A binder for this site has to cover exposed hydrophobic side chains while accommodating the acidic and basic groups around them. The target is the putative adenylyltransferase/sulfurtransferase MoeZ from Pseudomonadota, possibly just one domain of it, and the binder is a nanobody. Nothing is measured at the bench: every structure and outcome comes from computation.

Target: MKTFDDMIAECLEQGVQELMPWDLSEWLEEATRKSPILLDIREPYEYQQFHLENSINVPRGILESACEYGYEETVPEMACSRERDIVLICRSGKRSVLAAYTLHQMGFHNTISLKTGVKGWNDFDQPMINNESAEVDLDEVDAILTEKPTPAQLGVKI

Starting nanobody: QVQLQESGGGLVQPGGSLRLSCAASGSISSINAWGWYRQTPGNQRELVATITSSGKANYADSLKGRFTISRENAENTVYLQMNSLKPEDTAIYYCKYYQVRGYDSLESYWGQGTQVTVSS

Co-folded model of the target and the binder:
């Protein structure tokens, strides 16, 4: 039986690349380096609250078909971008490792997972915007991203 | 746990220089970064500079040229050299330390703050 963490470890062993929030911030500021595609795989309600400027939202559940021609959910910018650098973004950098592996198998040769996700981006004090393109307050983002699982969600008997 | 100790603040005349330092102790990760922030009364903290574990420094656009961030890895210490100080640089200066623990744990720690006052 493989756990979520076991699946992540296997993807990393297979060569999935990661970068830190400070590496991405530096990349986005380099005038002579082509910017990566920022692909946010979170659910739409998560994306709508806050996301990196210039990012595209393709929820994980439709990722494969969204990245190929021939479907109603096809995102043409993704379907034609197998040679582009693609930074995959989720909440904490776990889901994006699996998604980077998936896209690599589909011929996206330069997929990279953002380690620590939007949580780490916010903790590194990097800006994000909402759906009205207004910068969001970093402390409000931190409050939203703080997990509070119930005892049942932790598997604790009541 | 990481503990931060800031030093080097104080009163200086316009045109003077100060060097701030911040030392980290405790459980230090090799994947880390530092920042300096400042806060004037009635305003939010603003970024001054960051430096990564590879030594790459980044500065707020408005502050380029007068301030230099550096780090000493052997002593887990970050510095902010502030030159040509102006009265508008008067603020509380904070160091911030970032390190990675696991996939969902970018930890950050704030220093207690040190006052810099630029006044004739």
């Amino acid at each position: 039986m493989k756990t979520f963490d076991d699946m992540i470890a296997e993807c990393l062993e297979q060569g999935v690349q990661e970068l830190m929030p400070w590496d991405l911030s530096e990349w986005l500021e380099e005038a002579t380096r082509k910017s990566p595609i920022l692909l946010d795989i979170r659910e739409p309600y998560e994306y709508q609250q806050f996301h990196l400027e210039n990012s595209i939202n393709v929820p994980r559940g439709i990722l494969e078909s969204a990245c190929e021609y021939g479907y109603e959910e096809t995102v043409p910018e993704m379907a034609c971008s197998r040679e582009r650098d693609i930074v995959l973004i989720c909440r904490s950098g776990k889901r994006s490792v699996l998604a980077a592996y998936t896209l690599h198998q589909m011929g996206f040769h330069n997929t990279i997972s953002l380690k620590t996700g939007v949580k780490g981006w916010n903790d590194f004090d990097q800006p994000m915007i909402n759906n009205e393109s207004a910068e969001v307050d970093l402390d409000e983002v931190d409050a939203i991203l703080t997990e509070k699982p119930t005892p049942a969600q932790l598997g604790v008997k009541i | 746990q990481v503990q931060l100790q800031e030093s080097g603040g104080g009163l200086v005349q316009p045109g003077g220089s100060l060097r701030l330092s911040c030392a980290a102790s405790g459980s230090i990760s090799s994947i880390n970064a530092w920042g300096w922030y400042r806060q004037t009364p009635g305003n939010q903290r603003e970024l001054v500079a960051t430096i990564t574990s590879s030594g790459k420094a980044n500065y707020a656009d408005s502050l380029k040229g007068r301030f230099t961030i550096s780090r000493e890895n052997a002593e887990n210490t970050v510095y902010l050299q502030m030159n040509s100080l102006k009265p508008e640089d008067t603020a509380i200066y904070y160091c911030k330390y970032y390190q990675v623990r696991g996939y969902d744990s970018l930890e950050s720690y704030w220093g207690q703050g040190t006052q810099v006052t630029v006044s004739s």

Numbering runs sequentially along each chain, without an antibody scheme. Each candidate mutates the incumbent, the best nanobody so far, and is compared with it.

The first candidate combines p.Asn58Leu in CDR2 with p.Lys96Met in CDR3. Asn58 grazes target Glu29, and Lys96 forms a salt bridge with target Asp125. When the pair is modeled, the complex is destabilized. No reliable pose emerges; losing the salt bridge is a plausible cause, though either mutation could contribute.

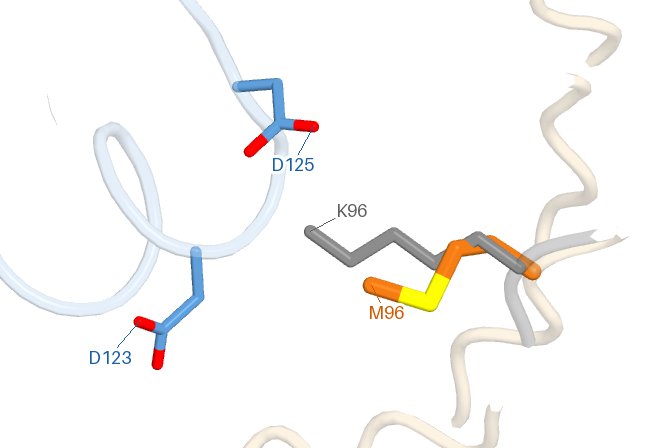
The p.Lys96Met site near target Asp123 and Asp125, with the old side chain gray, the new one orange and target residues blue. These views use one predicted model apiece and draw its polar contacts as dashes; the discussion ignores those that don't recur across predictions.

In CDR2, p.Lys56His replaces a lysine that lies against target Glu26 and pairs with its charge. Predicted affinity stays about the same, and the incumbent stands. Histidine keeps the packing and offers a hydrogen bond, so this salt bridge seems dispensable.

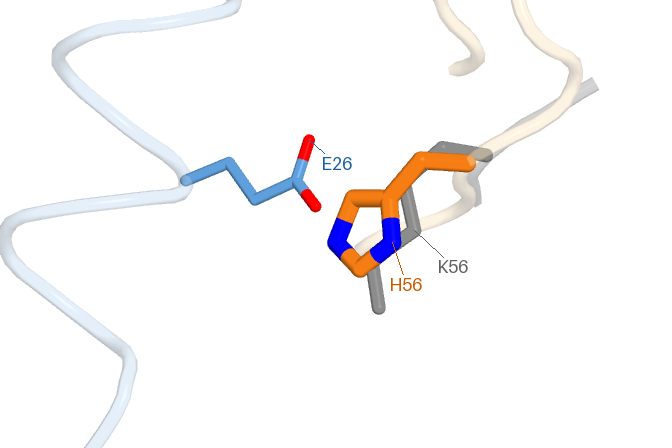
The p.Lys56His site beside target Glu26.

Next come p.Tyr98His and p.Tyr103Leu in CDR3. Tyr98 rests on target Asp123 and Phe124 and hydrogen-bonds to Asp125; Tyr103 covers target Ile8, Leu12, Glu18, Lys94 and Lys115. According to the prediction, the binder is no better or worse at holding the target, and neither mutation is kept. His98 still meets target Phe124, while Leu103 touches target Asp5 and Ile8 and makes a backbone hydrogen bond with Lys115. Partial substitutes apparently suffice.

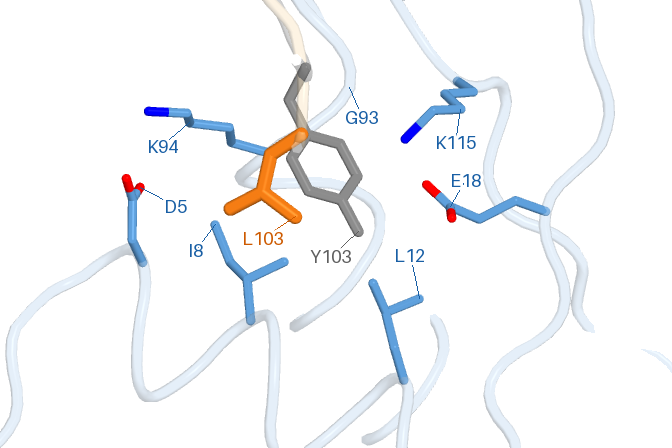
The p.Tyr103Leu site with target Asp5, Ile8, Leu12, Glu18, Lys94 and Lys115.

Another CDR3 candidate carries p.Tyr98Pro, p.Gly102Pro and p.Asp104Tyr. Besides Tyr98, it alters a glycine that brushes target Lys115 and an aspartate just reaching target Ser92 and Lys94. The computed result is a large loss relative to the incumbent. The model cannot place the binder with confidence, perhaps because the prolines restrict the loop's backbone.

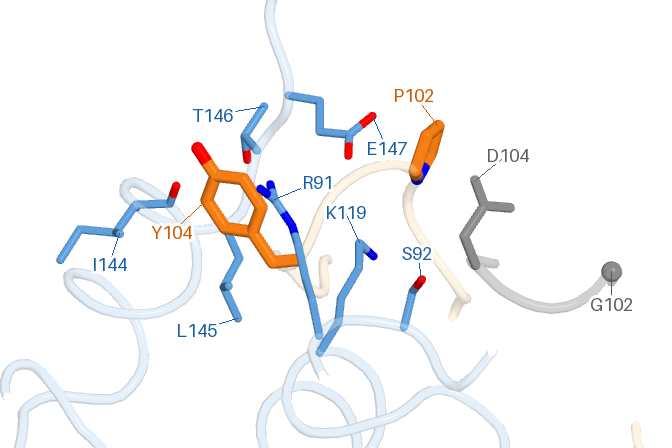
The p.Asp104Tyr and p.Gly102Pro sites, laid onto the incumbent's pose, near target Arg91, Ser92, Lys119 and Ile144 through Glu147.

The mutation p.Thr52Met lengthens a CDR2 side chain that sits against target Trp22. Predicted binding deteriorates. There is no dependable pose, but methionine may simply need more room than the indole ring leaves.

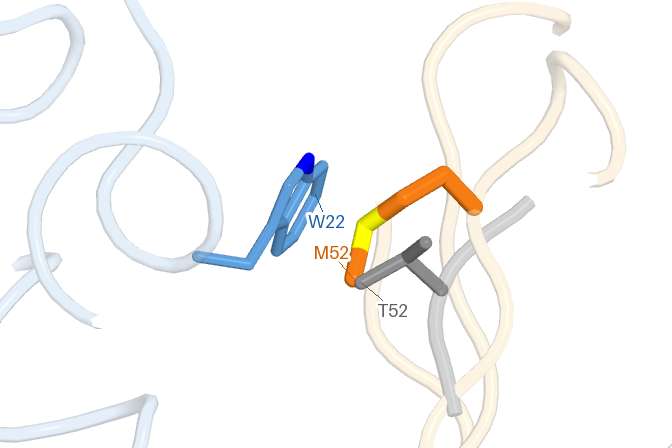
The p.Thr52Met site beside target Trp22.

CDR1 mutations p.Ile31Tyr and p.Ala33Ser come with p.Leu106Tyr in CDR3. All three original residues contact target Trp22; Ile31 also meets target Met20, and Leu106 target Thr116, Gly120, Asp123 and Phe124. The modeled complex is severely destabilized. Its geometry is uncertain, though added bulk and hydroxyl groups could well disrupt a snug, nonpolar fit.

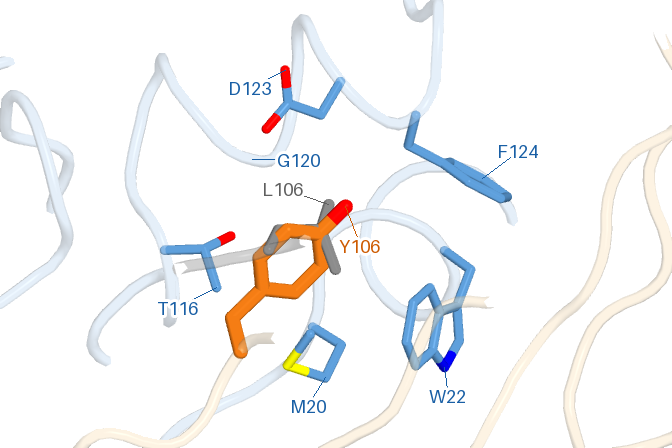
The p.Leu106Tyr site among target Met20, Trp22, Thr116, Gly120, Asp123 and Phe124.

On its own, p.Tyr98Asn swaps the ring lying on target Asp123 and Phe124 for a small amide. Predicted affinity goes down, with no trustworthy pose. Since histidine was tolerated in an earlier pair, a ring against target Phe124 may matter more than hydrogen-bonding capacity.

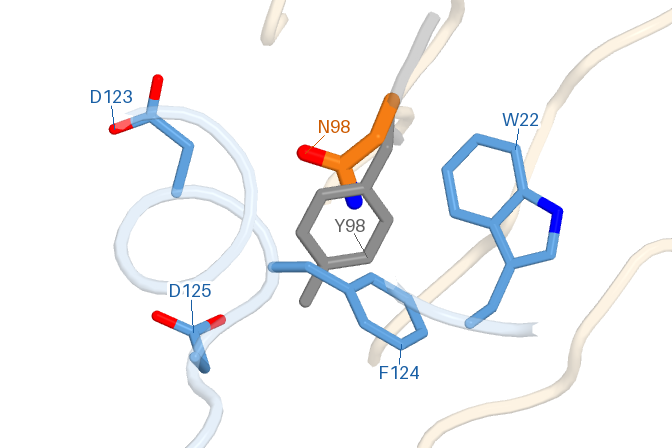
The p.Tyr98Asn site with target Trp22, Asp123, Phe124 and Asp125.

With p.Lys96Asp, the partner of target Asp125 reverses its charge. The prediction makes the binder far worse at holding the target. No convincing pose is found, but an attraction presumably becomes a repulsion. The earlier methionine result also fits a need for positive charge here.

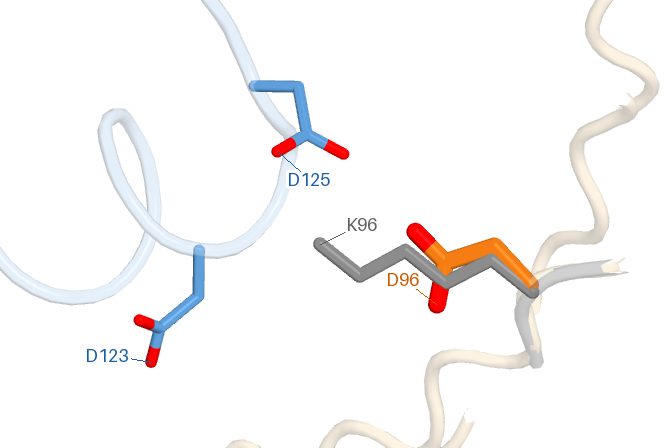
The p.Lys96Asp site, laid onto the incumbent's pose, near target Asp123 and Asp125.

The next candidate joins p.Ile31Leu, p.Thr52Ser and p.Tyr98Phe. Ile31 and Thr52 both contact target Trp22, and Tyr98 hydrogen-bonds to target Asp125. The computed result is a large gain, and this becomes the incumbent. Ser52 stays on target Trp22 and adds a hydrogen bond to Glu26, whose salt bridge with binder Lys56 disappears. Phe98 keeps target Phe124 without needing a hydroxyl, and Leu31 only skims target Trp22. Trimming side chains may let the surfaces settle together, but no single mutation can take the credit.

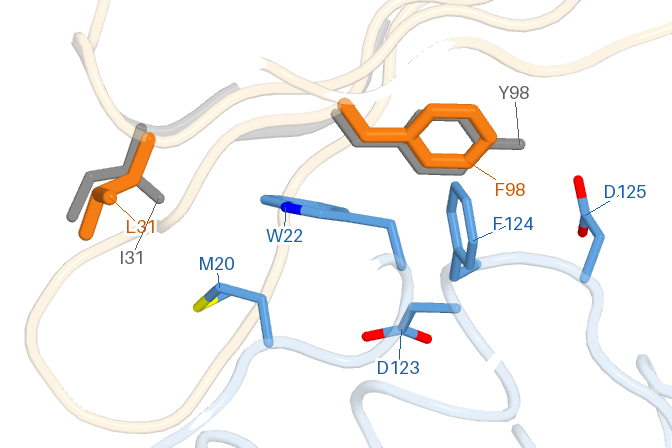
The p.Tyr98Phe and p.Ile31Leu sites with target Met20, Trp22, Asp123, Phe124 and Asp125.

In this incumbent, Asp104 lies against target Ser92 and forms a salt bridge with target Lys94; p.Asp104Glu extends it by a methylene. Binding is expected to improve, and the mutation is carried forward. Oddly, Glu104 only grazes target Thr116. Binder Val100 gains contact with that threonine and binder Gly102 a backbone hydrogen bond with target Lys115, while binder Leu106 leaves target Thr116 and Phe124. The loop may sit better overall, but the contacts offer no clear explanation.

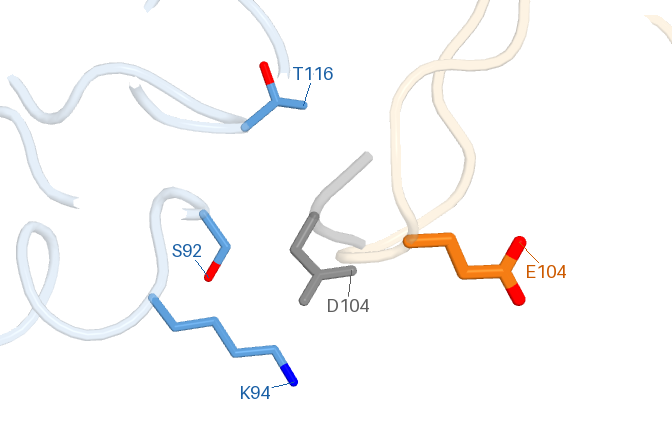
The p.Asp104Glu site with target Ser92, Lys94 and Thr116.

The mutation p.Asn58Lys changes a residue now resting on target Glu29. The modeled complex is essentially unaffected, so asparagine stays. Lys58 forms a salt bridge with that glutamate and hydrogen bonds to target Ser25 and Gln126, which may only repay the cost of ordering and desolvating a flexible lysine.

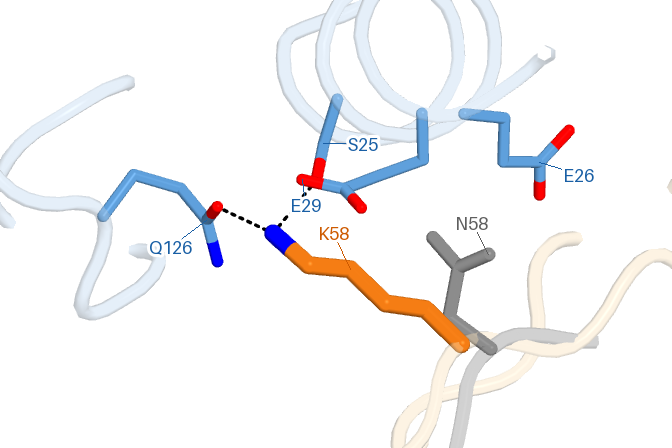
The p.Asn58Lys site with target Ser25, Glu26, Glu29 and Gln126.

Then p.Asn32Ile in CDR1 accompanies p.Ser52Arg. Asn32 is at the fringe of target Trp22, while Ser52 lies against it and bonds to target Glu26. Predicted affinity falls sharply. Ile32 remains peripheral; Arg52 keeps the tryptophan contact but bonds to target Ser25 instead, and binder Asn58 leaves target Glu29. As with methionine, length at position 52 is the likely problem, although it is not isolated here.

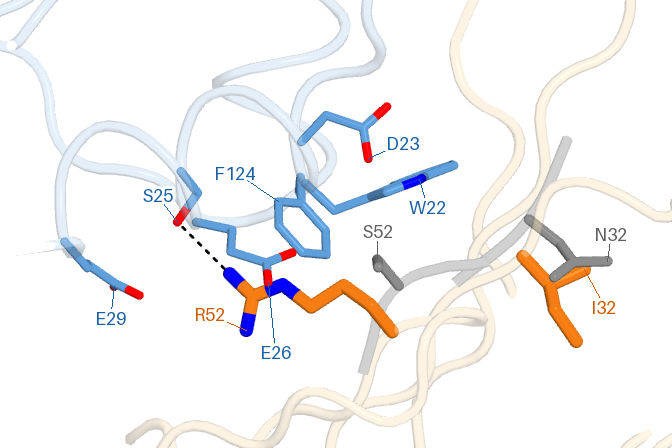
The p.Ser52Arg and p.Asn32Ile sites with target Trp22, Asp23, Ser25, Glu26, Glu29 and Phe124.

Another candidate pairs p.Ser54Arg in CDR2 with p.Tyr103Val. Ser54 just reaches target Glu26; Tyr103 covers target Ile8, Leu12, Glu18 and Lys94, hydrogen-bonding to the glutamate. According to the prediction, the binder holds the target much less well. Arg54 pairs with target Glu26 but approaches the like charge of target Arg33. Val103 makes only a backbone hydrogen bond with target Lys115, abandoning even the Ile8 contact that leucine kept. Either defect could be responsible.

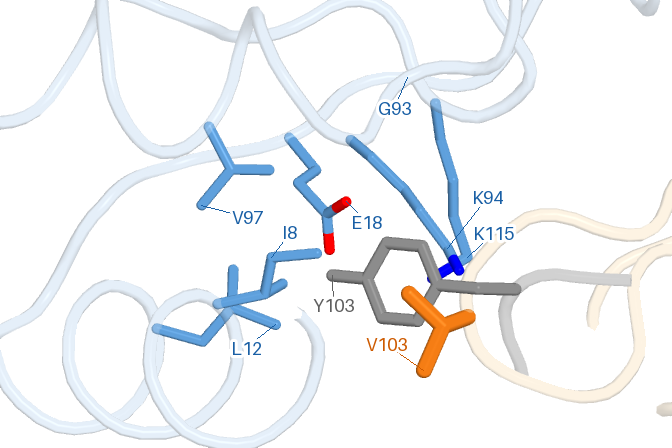
The p.Tyr103Val site with target Ile8, Leu12, Glu18, Lys94, Val97 and Lys115.

In CDR1, p.Leu31Met replaces a leucine now leaning on target Met20. The computed result is parity with the incumbent, which remains. Met31 lightly touches target Met20, Trp22 and Lys115, suggesting that close packing here matters little.

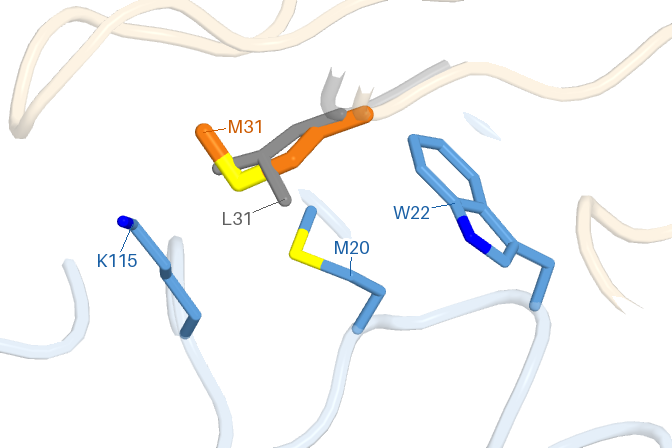
The p.Leu31Met site with target Met20, Trp22 and Lys115.

The mutations p.Phe98Pro and p.Gly102Leu remove a ring lying on target Trp22 and Phe124 and a glycine whose backbone bonds with target Lys115. Predicted binding deteriorates badly, leaving no credible pose. Lost aromatic packing and a less pliable CDR3 are both plausible reasons.

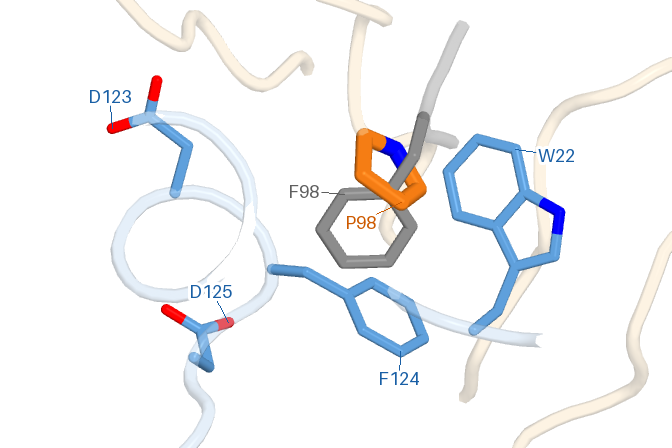
The p.Phe98Pro site, laid onto the incumbent's pose, with target Trp22, Asp123, Phe124 and Asp125.

Next are p.Leu31Pro, p.Ser53Thr and p.Phe98Val. Leu31 contacts target Met20, CDR2's Ser53 skims target Trp22, and Phe98 spans target Trp22 and Phe124. When these are modeled, the complex is destabilized. Pro31 meets target Met20 and Trp22, and Thr53 stays marginal. Val98 keeps target Trp22 but loses Phe124, again pointing tentatively to the missing ring.

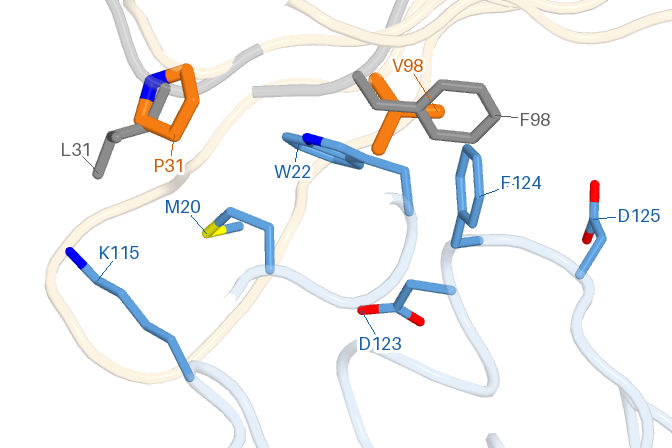
The p.Phe98Val and p.Leu31Pro sites with target Met20, Trp22, Lys115, Asp123, Phe124 and Asp125.

In CDR3, p.Val100Glu is combined with p.Leu106Ile. Val100 contacts target Met20 and Thr116, and Leu106 target Trp22, Gly120 and Asp123. Predicted affinity goes up, and both mutations are kept. Glu100 forms a salt bridge with target Lys115, which loses its bond to binder Gly102. Ile106 retains leucine's contacts, adds target Met20 and Pro21, and makes a backbone hydrogen bond with target Asp123. Charge pairing and better shape fit may both contribute.

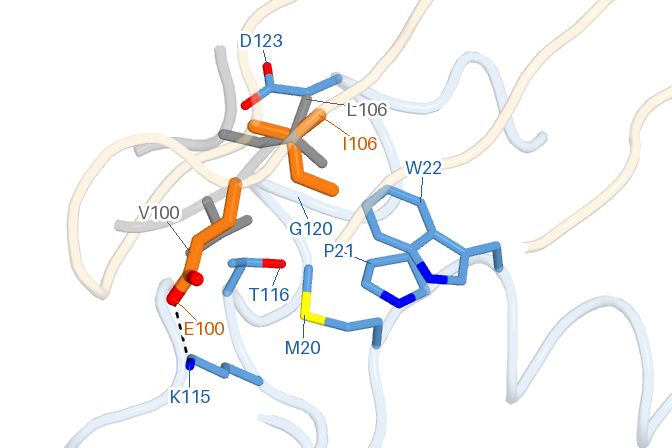
The p.Leu106Ile and p.Val100Glu sites with target Met20, Pro21, Trp22, Lys115, Thr116, Gly120 and Asp123.

That candidate is the best overall, with a confidently modeled interface and far better predicted binding than the start. It carries p.Ile31Leu, p.Thr52Ser, p.Tyr98Phe, p.Val100Glu, p.Asp104Glu and p.Leu106Ile.

Final nanobody: QVQLQESGGGLVQPGGSLRLSCAASGSISSLNAWGWYRQTPGNQRELVATISSSGKANYADSLKGRFTISRENAENTVYLQMNSLKPEDTAIYYCKYFQERGYESIESYWGQGTQVTVSS

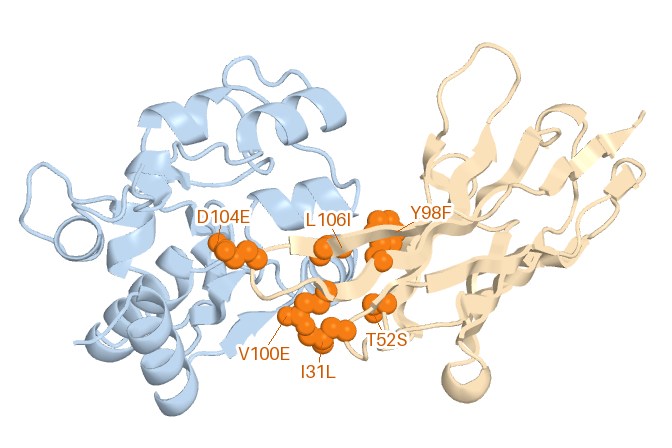
The final complex, with the target pale blue, the binder pale orange and side chains that differ from the start as orange spheres.

The predictions favor a close fit around target Trp22 and Phe124, supplied by a ring at binder position 98, a branched aliphatic side chain at 106 and small residues at 33, 50 and 52. Binder Ser52 and Ser54 also hydrogen-bond to target Glu26. Around this core, they favor complementary charges: binder Lys96, supported by framework Tyr37, at target Asp125; binder Glu100 at target Lys115; and binder Glu104, which in the final model reaches target Ser92 and Lys94. Binder position 103 seems to need enough length to reach target Ile8, while 31, 56 and 58 allow some variation.

The predictions disfavor an acid at binder position 96, long side chains at 52 and loss of the ring at 98. On evidence from combined mutations only, they also argue against proline in CDR3, replacing binder Gly102, extra bulk around target Trp22 and positive charge near target Arg33.